# Side-chain preferences of a nanobody on an Ig-like domain of contactin-4

The surface covered by the binder was a face of β-sheet, together with its bordering loops, on an Ig-like C2-type domain of human contactin-4. It combined exposed hydrophobic side chains with a scattering of acidic and basic ones. The binder was a nanobody of 121 residues. All structures and effects described here came from computation, and none was measured experimentally.

Target sequence: PNWIQKINDIHVAMEENVFWECKANGRPKPTYKWLKNGEPLLTRDRIQIEQGTLNITIVNLSDAGMYQCLAENKHGVIFSNAELS

Starting nanobody: EVQLVESGGGLVQPGGSLRLSCAASGRTDRIYLMGWFRQAPGKGRELVASILAGGGRKYYPDSVEGRFTISRDNAKRMVYLQMNSLRAEDTAVYYCAALLRYGEDDLSMYWGQGTQVTVSS

In silico complex, binder last:
């Protein structure tokens, strides 16, 4: 797959919201996973993941870190890094 | 379960080169992808190279493209990161990582202990 839209660093105040979207093309159509500091990130509480979108509501200090959007299909895997600070 | 051991870190001058090595052991048959992450002081872990276990397809972010090369030796169960044209901003602890796939959506990341790379005049 190849990136159509990568994610970019975001600086936010506490209790604000963060939204990231990454998009990749490819055949077969790629699927997406999200990582925080290299660890798989899952939907929970304030963190909502839907394919290439990541929403974090009411940001706190523990949300700071390096995030990765992973896009994969049978032909390969690509990553996009972005910092939340 | 996979165990990863890095080596090859050290102190190098700007513009210099280093080659990191990662030895993998354990249940390596489930490894989907191997990669290198780095963590600078006060920062999170950033992916800098990955290589698929099948087919050997490689990926690099723009920050290191053209300077870093990942490779592997399947017979020795080794993964390497060749780092050329090093810059001060490459200073970090570098971690070897293995992403294992146990099912279609069942992924687990395993980490080495890290090896320090310092680029300083």

Residues were numbered sequentially along each chain, without an antibody numbering scheme. In the starting model, CDR1 and CDR2 lay against the target segment from H75 to F79, while CDR3 formed salt bridges with the target's K33 and E72. The framework met the target loop around G38 and the strand carrying N81 and E83. Each trial introduced one or more mutations into the running best, the most favorably ranked design up to that point, and was judged against it.

## The V77–F79 strand and the G38 loop

The first trial, S50Y, replaced a CDR2 serine that only grazed the target's F79. The variant was expected to bind more weakly than the running best, which was still the starting design. Y50 packed against the target's V77 and F79 and hydrogen-bonded to the backbone of V77 and I78, but the binder's L33 lost its hold on V77. The ring may have gained its contacts by crowding a neighbor.

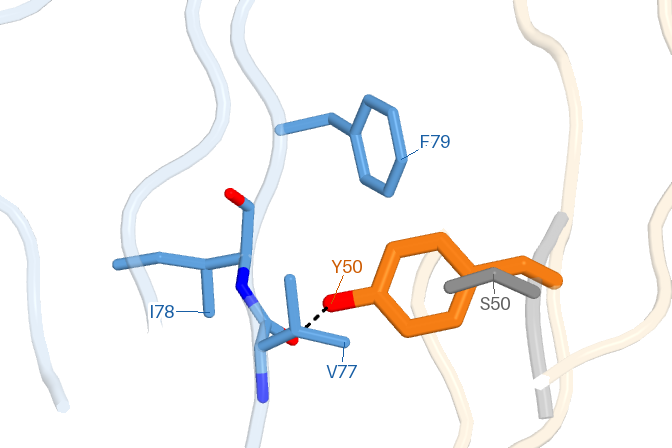
S50Y beside the target's V77, I78 and F79, with the old side chain in gray, the new one in orange and target residues in blue. Throughout, dashed lines are the polar contacts of just the one model drawn; only those that persist from model to model count as bonds in the text.

Y59L altered a CDR2 tyrosine that lay against the target's I78 and F79 and hydrogen-bonded to the F79 backbone. Judged against the running best, it conferred greatly diminished predicted binding, and the complex could not be modelled with confidence. Leucine retains hydrophobic character but has no polar side-chain group, so the missing hydrogen bond was a plausible cause.

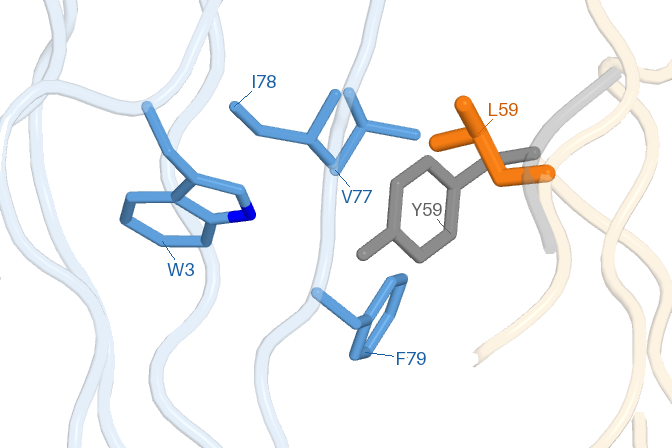
Y59L with the target's W3, V77, I78 and F79.

In CDR3, M109F enlarged a methionine that had only marginal contact with the target's G38, E39 and P40. Introduced into the binder, it gave a severely compromised predicted affinity and no reliable binding geometry. A rigid ring may have been harder to accommodate beside this loop than a flexible chain.

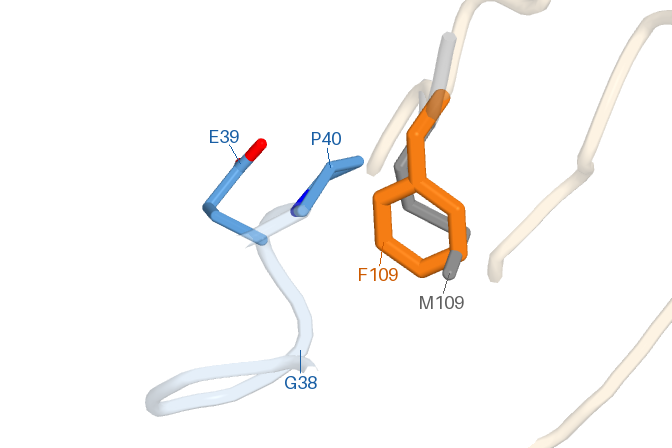
M109F, laid onto the earlier design's pose, with the target's G38, E39 and P40.

## The H75 loop, E72 and neighboring residues

R57Y exchanged a CDR2 arginine that donated a hydrogen bond to the backbone of the target's H75. Binding was expected to be weaker than the running best's. Y57 rested on the target's H75 and G76 without forming that bond, and the packing apparently did not compensate in this setting.

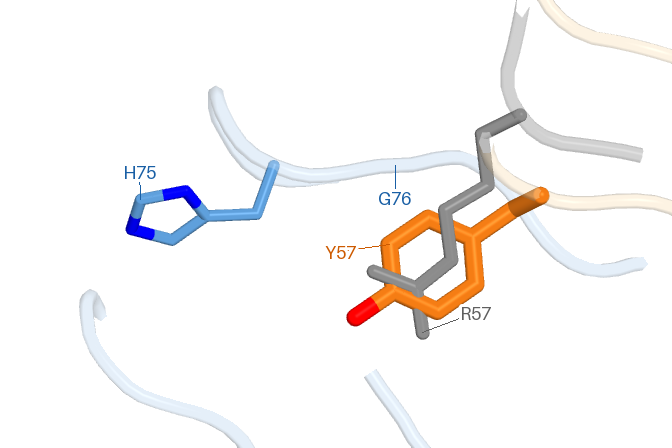
R57Y with the target's H75 and G76.

Y32F removed the hydroxyl from a CDR1 tyrosine that hydrogen-bonded to the target's E72 and packed against V77. Relative to the running best, it diminished predicted binding, and the placement of the nanobody became uncertain. Since the ring was preserved, the result suggested that a polar group was useful next to the target's carboxylate.

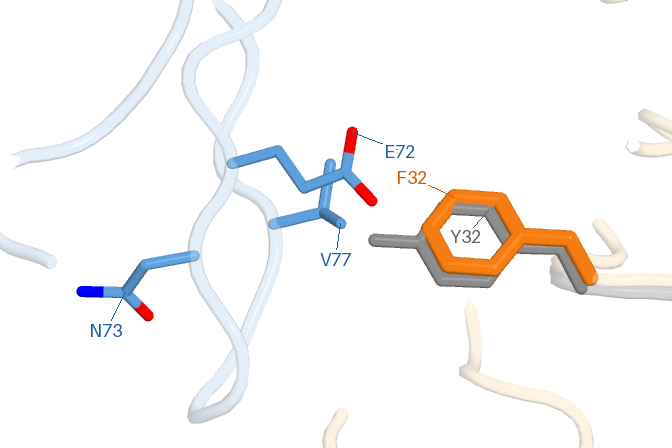
Y32F with the target's E72, N73 and V77.

L33T+Y59L+D105E spanned all three CDRs. The binder's L33 had packed against the target's V77 and F79, Y59 had engaged I78 and F79, and D105 had formed a salt bridge with K33. The predicted affinity was severely compromised, and no dependable model of the complex emerged. Y59L alone had produced a similar outcome, so little could be learned about the other two mutations.

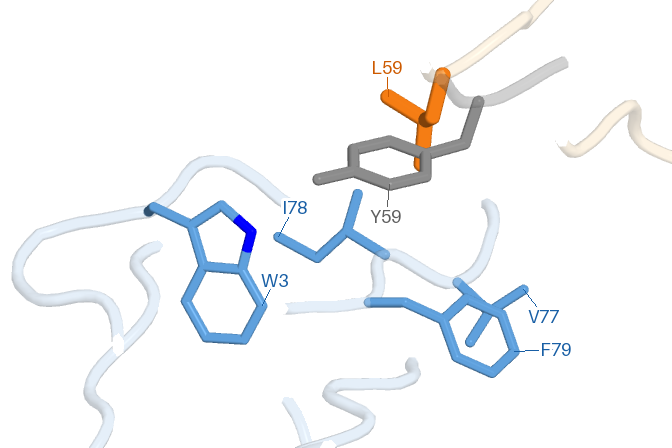
Y59L, one mutation of this variant, with the target's W3, V77, I78 and F79.

Y32R+L33M+M109L changed the two CDR1 residues on the target's V77, which also reached E72 and F79 respectively, along with the methionine near the G38 loop. This variant was expected to bind far more weakly than the running best and could not be positioned reliably. Although arginine could in principle pair with the target's E72, any such benefit was not apparent, and the loss could not be assigned to one mutation. The starting design remained the running best.

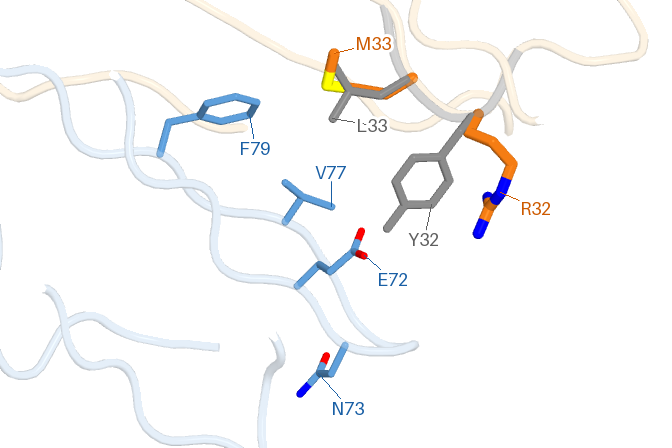
Y32R and L33M, laid onto the earlier design's pose, with the target's E72, N73, V77 and F79.

## The surface around K33, P40 and L70

L99G removed a CDR3 side chain that just brushed the target's L70. Judged against the running best, it conferred improved predicted binding and was carried forward. G99 made no persistent contact with the target. Elsewhere, the binder's K43 gained packing against the target's E83 and L107 against P40, while Y32 loosened from V77 and D105 lost its salt bridge to K33. These mixed changes did not explain the gain, although glycine may have let the loop settle differently.

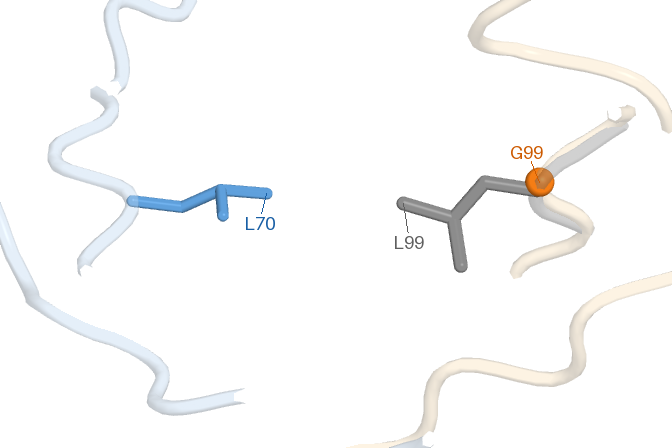
L99G with the target's L70.

L107F placed an aromatic ring where a CDR3 leucine now lay against the target's K33 and P40. The predicted affinity was severely compromised, and the model no longer settled on a trustworthy arrangement. Phenylalanine is also hydrophobic, so its greater bulk or flat shape was the likelier difficulty.

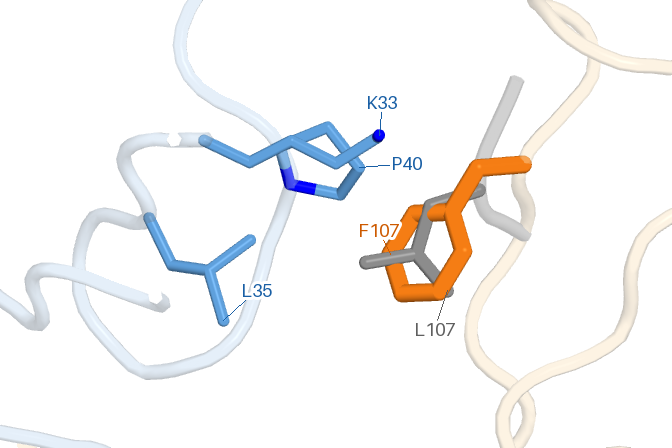
L107F with the target's K33, L35 and P40.

Y32W+L52E+R57S combined mutations in CDR1 and CDR2. In the running best, Y32 only skimmed the target's E72 and V77, L52 packed against G76 and V77, and R57 bonded to the H75 backbone. Binding was expected to be stronger, and the triple variant became the running best. W32 covered the target's K33, E72 and V77 and hydrogen-bonded to E72. E52 kept the leucine's contacts but brought a negative charge near the target's E72, while S57 made little contact, and the binder's K43 lost its packing against E83. The broad indole ring, which carries a hydrogen-bond donor, offered a plausible explanation, but none of the three mutations was tested alone.

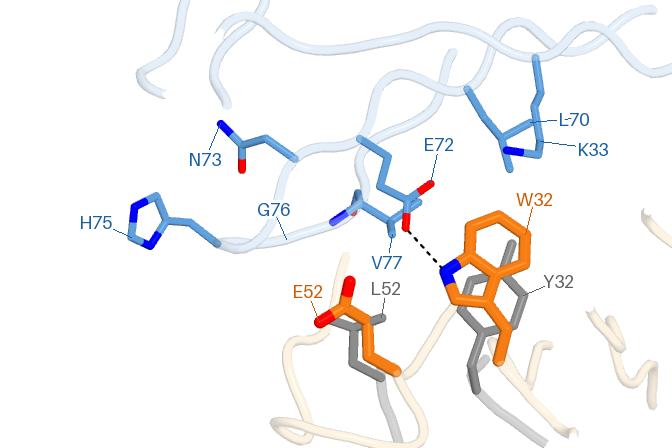
L52E and Y32W with the target's K33, L70, E72, N73, H75, G76 and V77.

L107M returned to the leucine on the target's K33 and P40. Against the new running best, it conferred essentially no change in predicted binding and was not retained. M107 made the same contacts, consistent with a site that accepted a nonpolar, nonaromatic chain of about leucine's size.

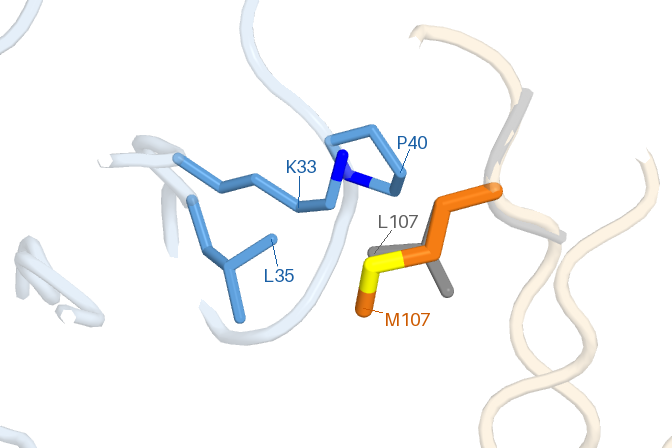
L107M with the target's K33, L35 and P40.

G99L restored the original leucine in place of a glycine that had no lasting contact with the target. Introduced into this binder, it improved the predicted affinity and was carried forward. L99 itself only grazed the target's P40 and L70. The binder's L47 gained contact with the target's Q68, and E104 formed a salt bridge with K33, though it also approached the like-charged E72. W32 lost its hydrogen bond to the target's E72, and E52 no longer lay close to that charge. Because the exchange at position 99 had been favorable in both directions, its effect seemed to be indirect and to depend on the residues at 32, 52 and 57.

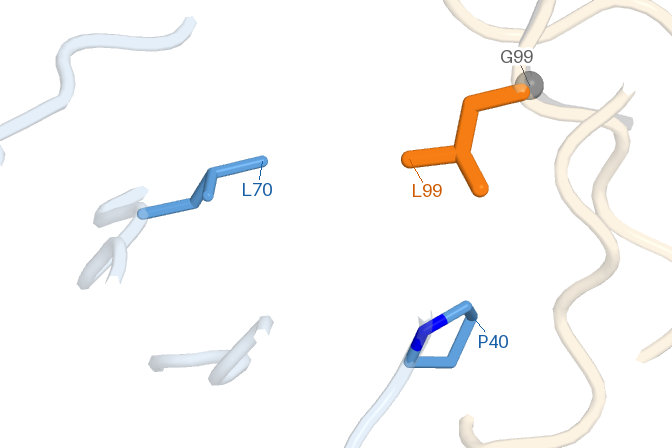
G99L with the target's P40 and L70.

## E72 and the strand leading to F79

W32Y+K58I+R101K involved the tryptophan spanning the target's K33, E72 and V77, a CDR2 lysine with no regular target contact, and a CDR3 arginine that paired with E72 while lying near the like-charged K33. Binding was expected to be far weaker than the running best's. Y32 hydrogen-bonded to and packed against the target's E72 alone, I58 stayed clear of the target, and K101 kept the salt bridge. The binder's L33 and Y59 gained interactions with the target's F79, but L47, P61 and M109 lost packing against Q68, F79 and G38 respectively. Reduced coverage at position 32 may have contributed, although its effect was not isolated.

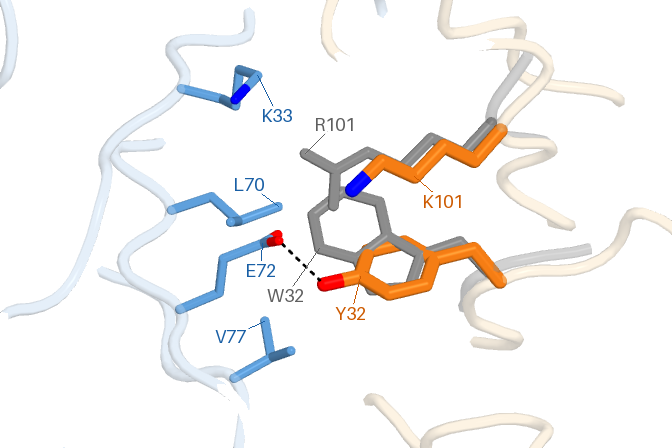
W32Y and R101K with the target's K33, L70, E72 and V77.

Y59D shortened the tyrosine that packed against the target's I78 and F79 and by now hydrogen-bonded to W3. Predicted binding was about unchanged relative to the running best, which kept its tyrosine. D59 preserved the packing and hydrogen-bonded to the target's F79 backbone. The binder's W32 also reached the target's L70 and S57 bonded to the V77 backbone, while E52 lost contact with G76. The contrast with Y59L suggested that hydrogen bonding mattered more here than an aromatic ring, although the two mutations were made in different backgrounds.

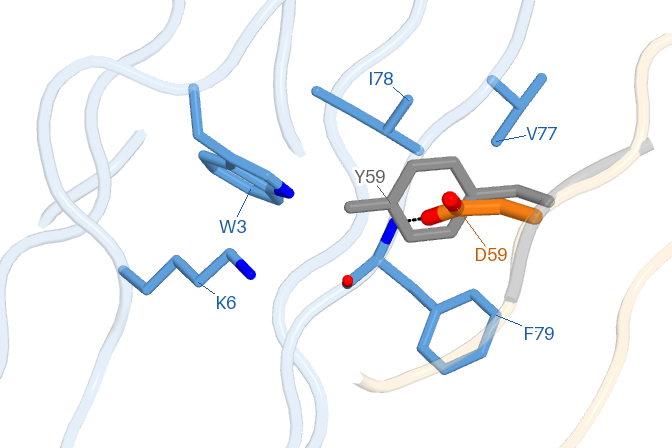
Y59D with the target's W3, K6, V77, I78 and F79.

## The G38–P40 loop and the V77 patch

M109Y replaced the methionine that now rested on the target's G38. It gave a severely compromised predicted affinity. Y109 touched both G38 and P40 of the target, but the binder's L47 lost contact with Q68. Taken with M109F, this suggested that a ring here disturbed the overall fit even when it added local contact.

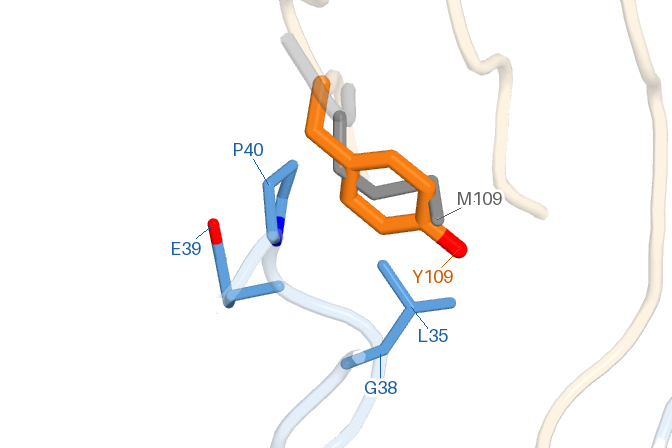
M109Y with the target's L35, G38, E39 and P40.

E52Q+S57F+L107R altered the glutamate on the target's G76 and V77, the serine loosely adjoining H75 through V77, and the leucine on K33 and P40. The variant was expected to bind far more weakly than the running best, and its orientation was unresolved. Arginine at 107 could have been repelled by the target's K33, and an aromatic residue at 57 had been unfavorable before, but the contributions could not be separated.

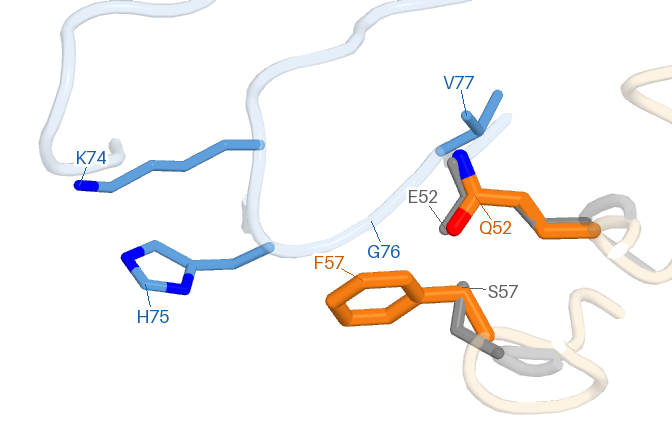
E52Q and S57F, laid onto the earlier design's pose, with the target's K74, H75, G76 and V77.

L33V shortened the CDR1 leucine that packed against the target's V77. Judged against the running best, it diminished predicted binding. V33 nevertheless touched both V77 and F79 of the target, so the contacts did not account for the loss.

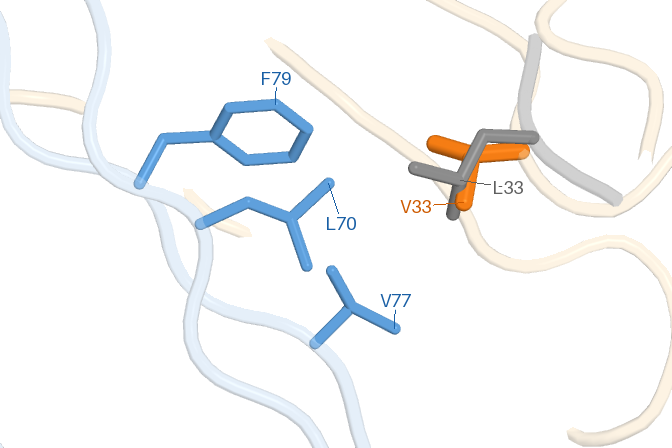
L33V with the target's L70, V77 and F79.

L107E put an acidic side chain in place of the leucine on the target's K33 and P40. The predicted affinity was severely compromised, and no credible bound arrangement was obtained. A salt bridge with the lysine might have seemed possible, but the leucine probably served to cover the proline and the lysine's hydrocarbon stem, a role poorly suited to a carboxylate.

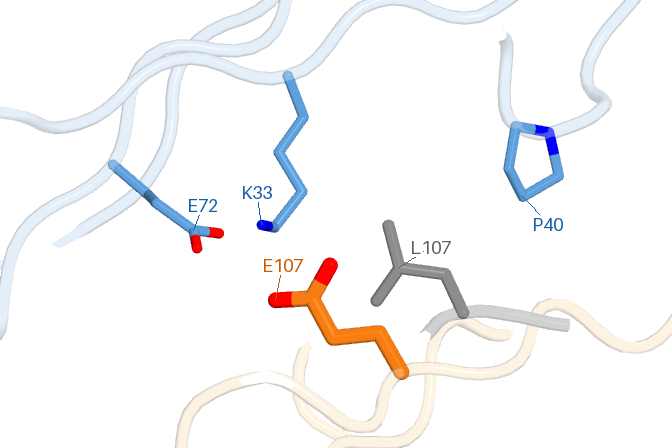
L107E with the target's K33, P40 and E72.

## The interface as a whole

The best design overall was the one produced by G99L. With position 99 restored, it differed from the start only by Y32W+L52E+R57S. Its predicted binding was far better than that of the starting nanobody, and its interface was modelled with confidence.

Final nanobody: EVQLVESGGGLVQPGGSLRLSCAASGRTDRIWLMGWFRQAPGKGRELVASIEAGGGSKYYPDSVEGRFTISRDNAKRMVYLQMNSLRAEDTAVYYCAALLRYGEDDLSMYWGQGTQVTVSS

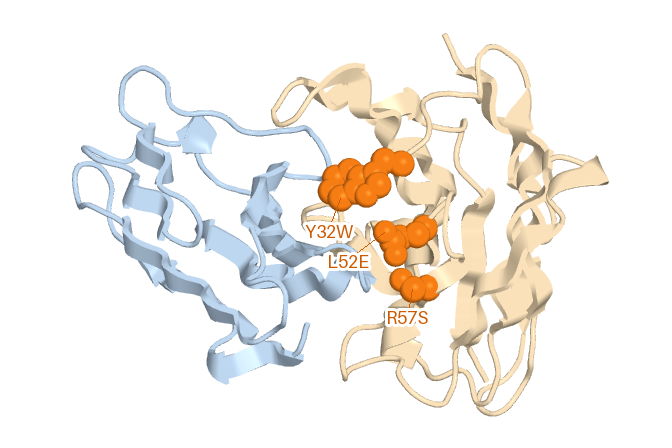
The whole final complex, with the target in pale blue, the binder in pale orange and the side chains that differ from the start as orange spheres.

The predictions favored a binder that covered the target's V77–F79 patch and the surface around K33 and P40, with polar partners for the nearby charges. At binder position 32 they favored a ring bearing a hydrogen-bond donor, with tryptophan giving the broadest coverage, although it was introduced only alongside E52 and S57. They preferred leucine to valine at 33 and the small serine to tyrosine at 50. Position 59 accepted tyrosine or aspartate, both able to hydrogen-bond, and position 107 accepted leucine or methionine. Methionine remained the choice at 109, while the preference at 99 depended on context.

In the final model, the binder's R101 and E104 paired with the target's E72 and K33, and its K43 and D62 with E83 and K6. Framework residues F37, R45, E46, L47, P61 and W111 completed the interface, though no trial tested them. The predictions argued against aromatic rings at 50, 57, 107 and 109, against the purely nonpolar replacements tried at 32 and 59, and against charge at 107, most clearly glutamate. They also repeatedly ranked variants lower despite added local contacts, favoring side chains that preserved the fit of their neighbors.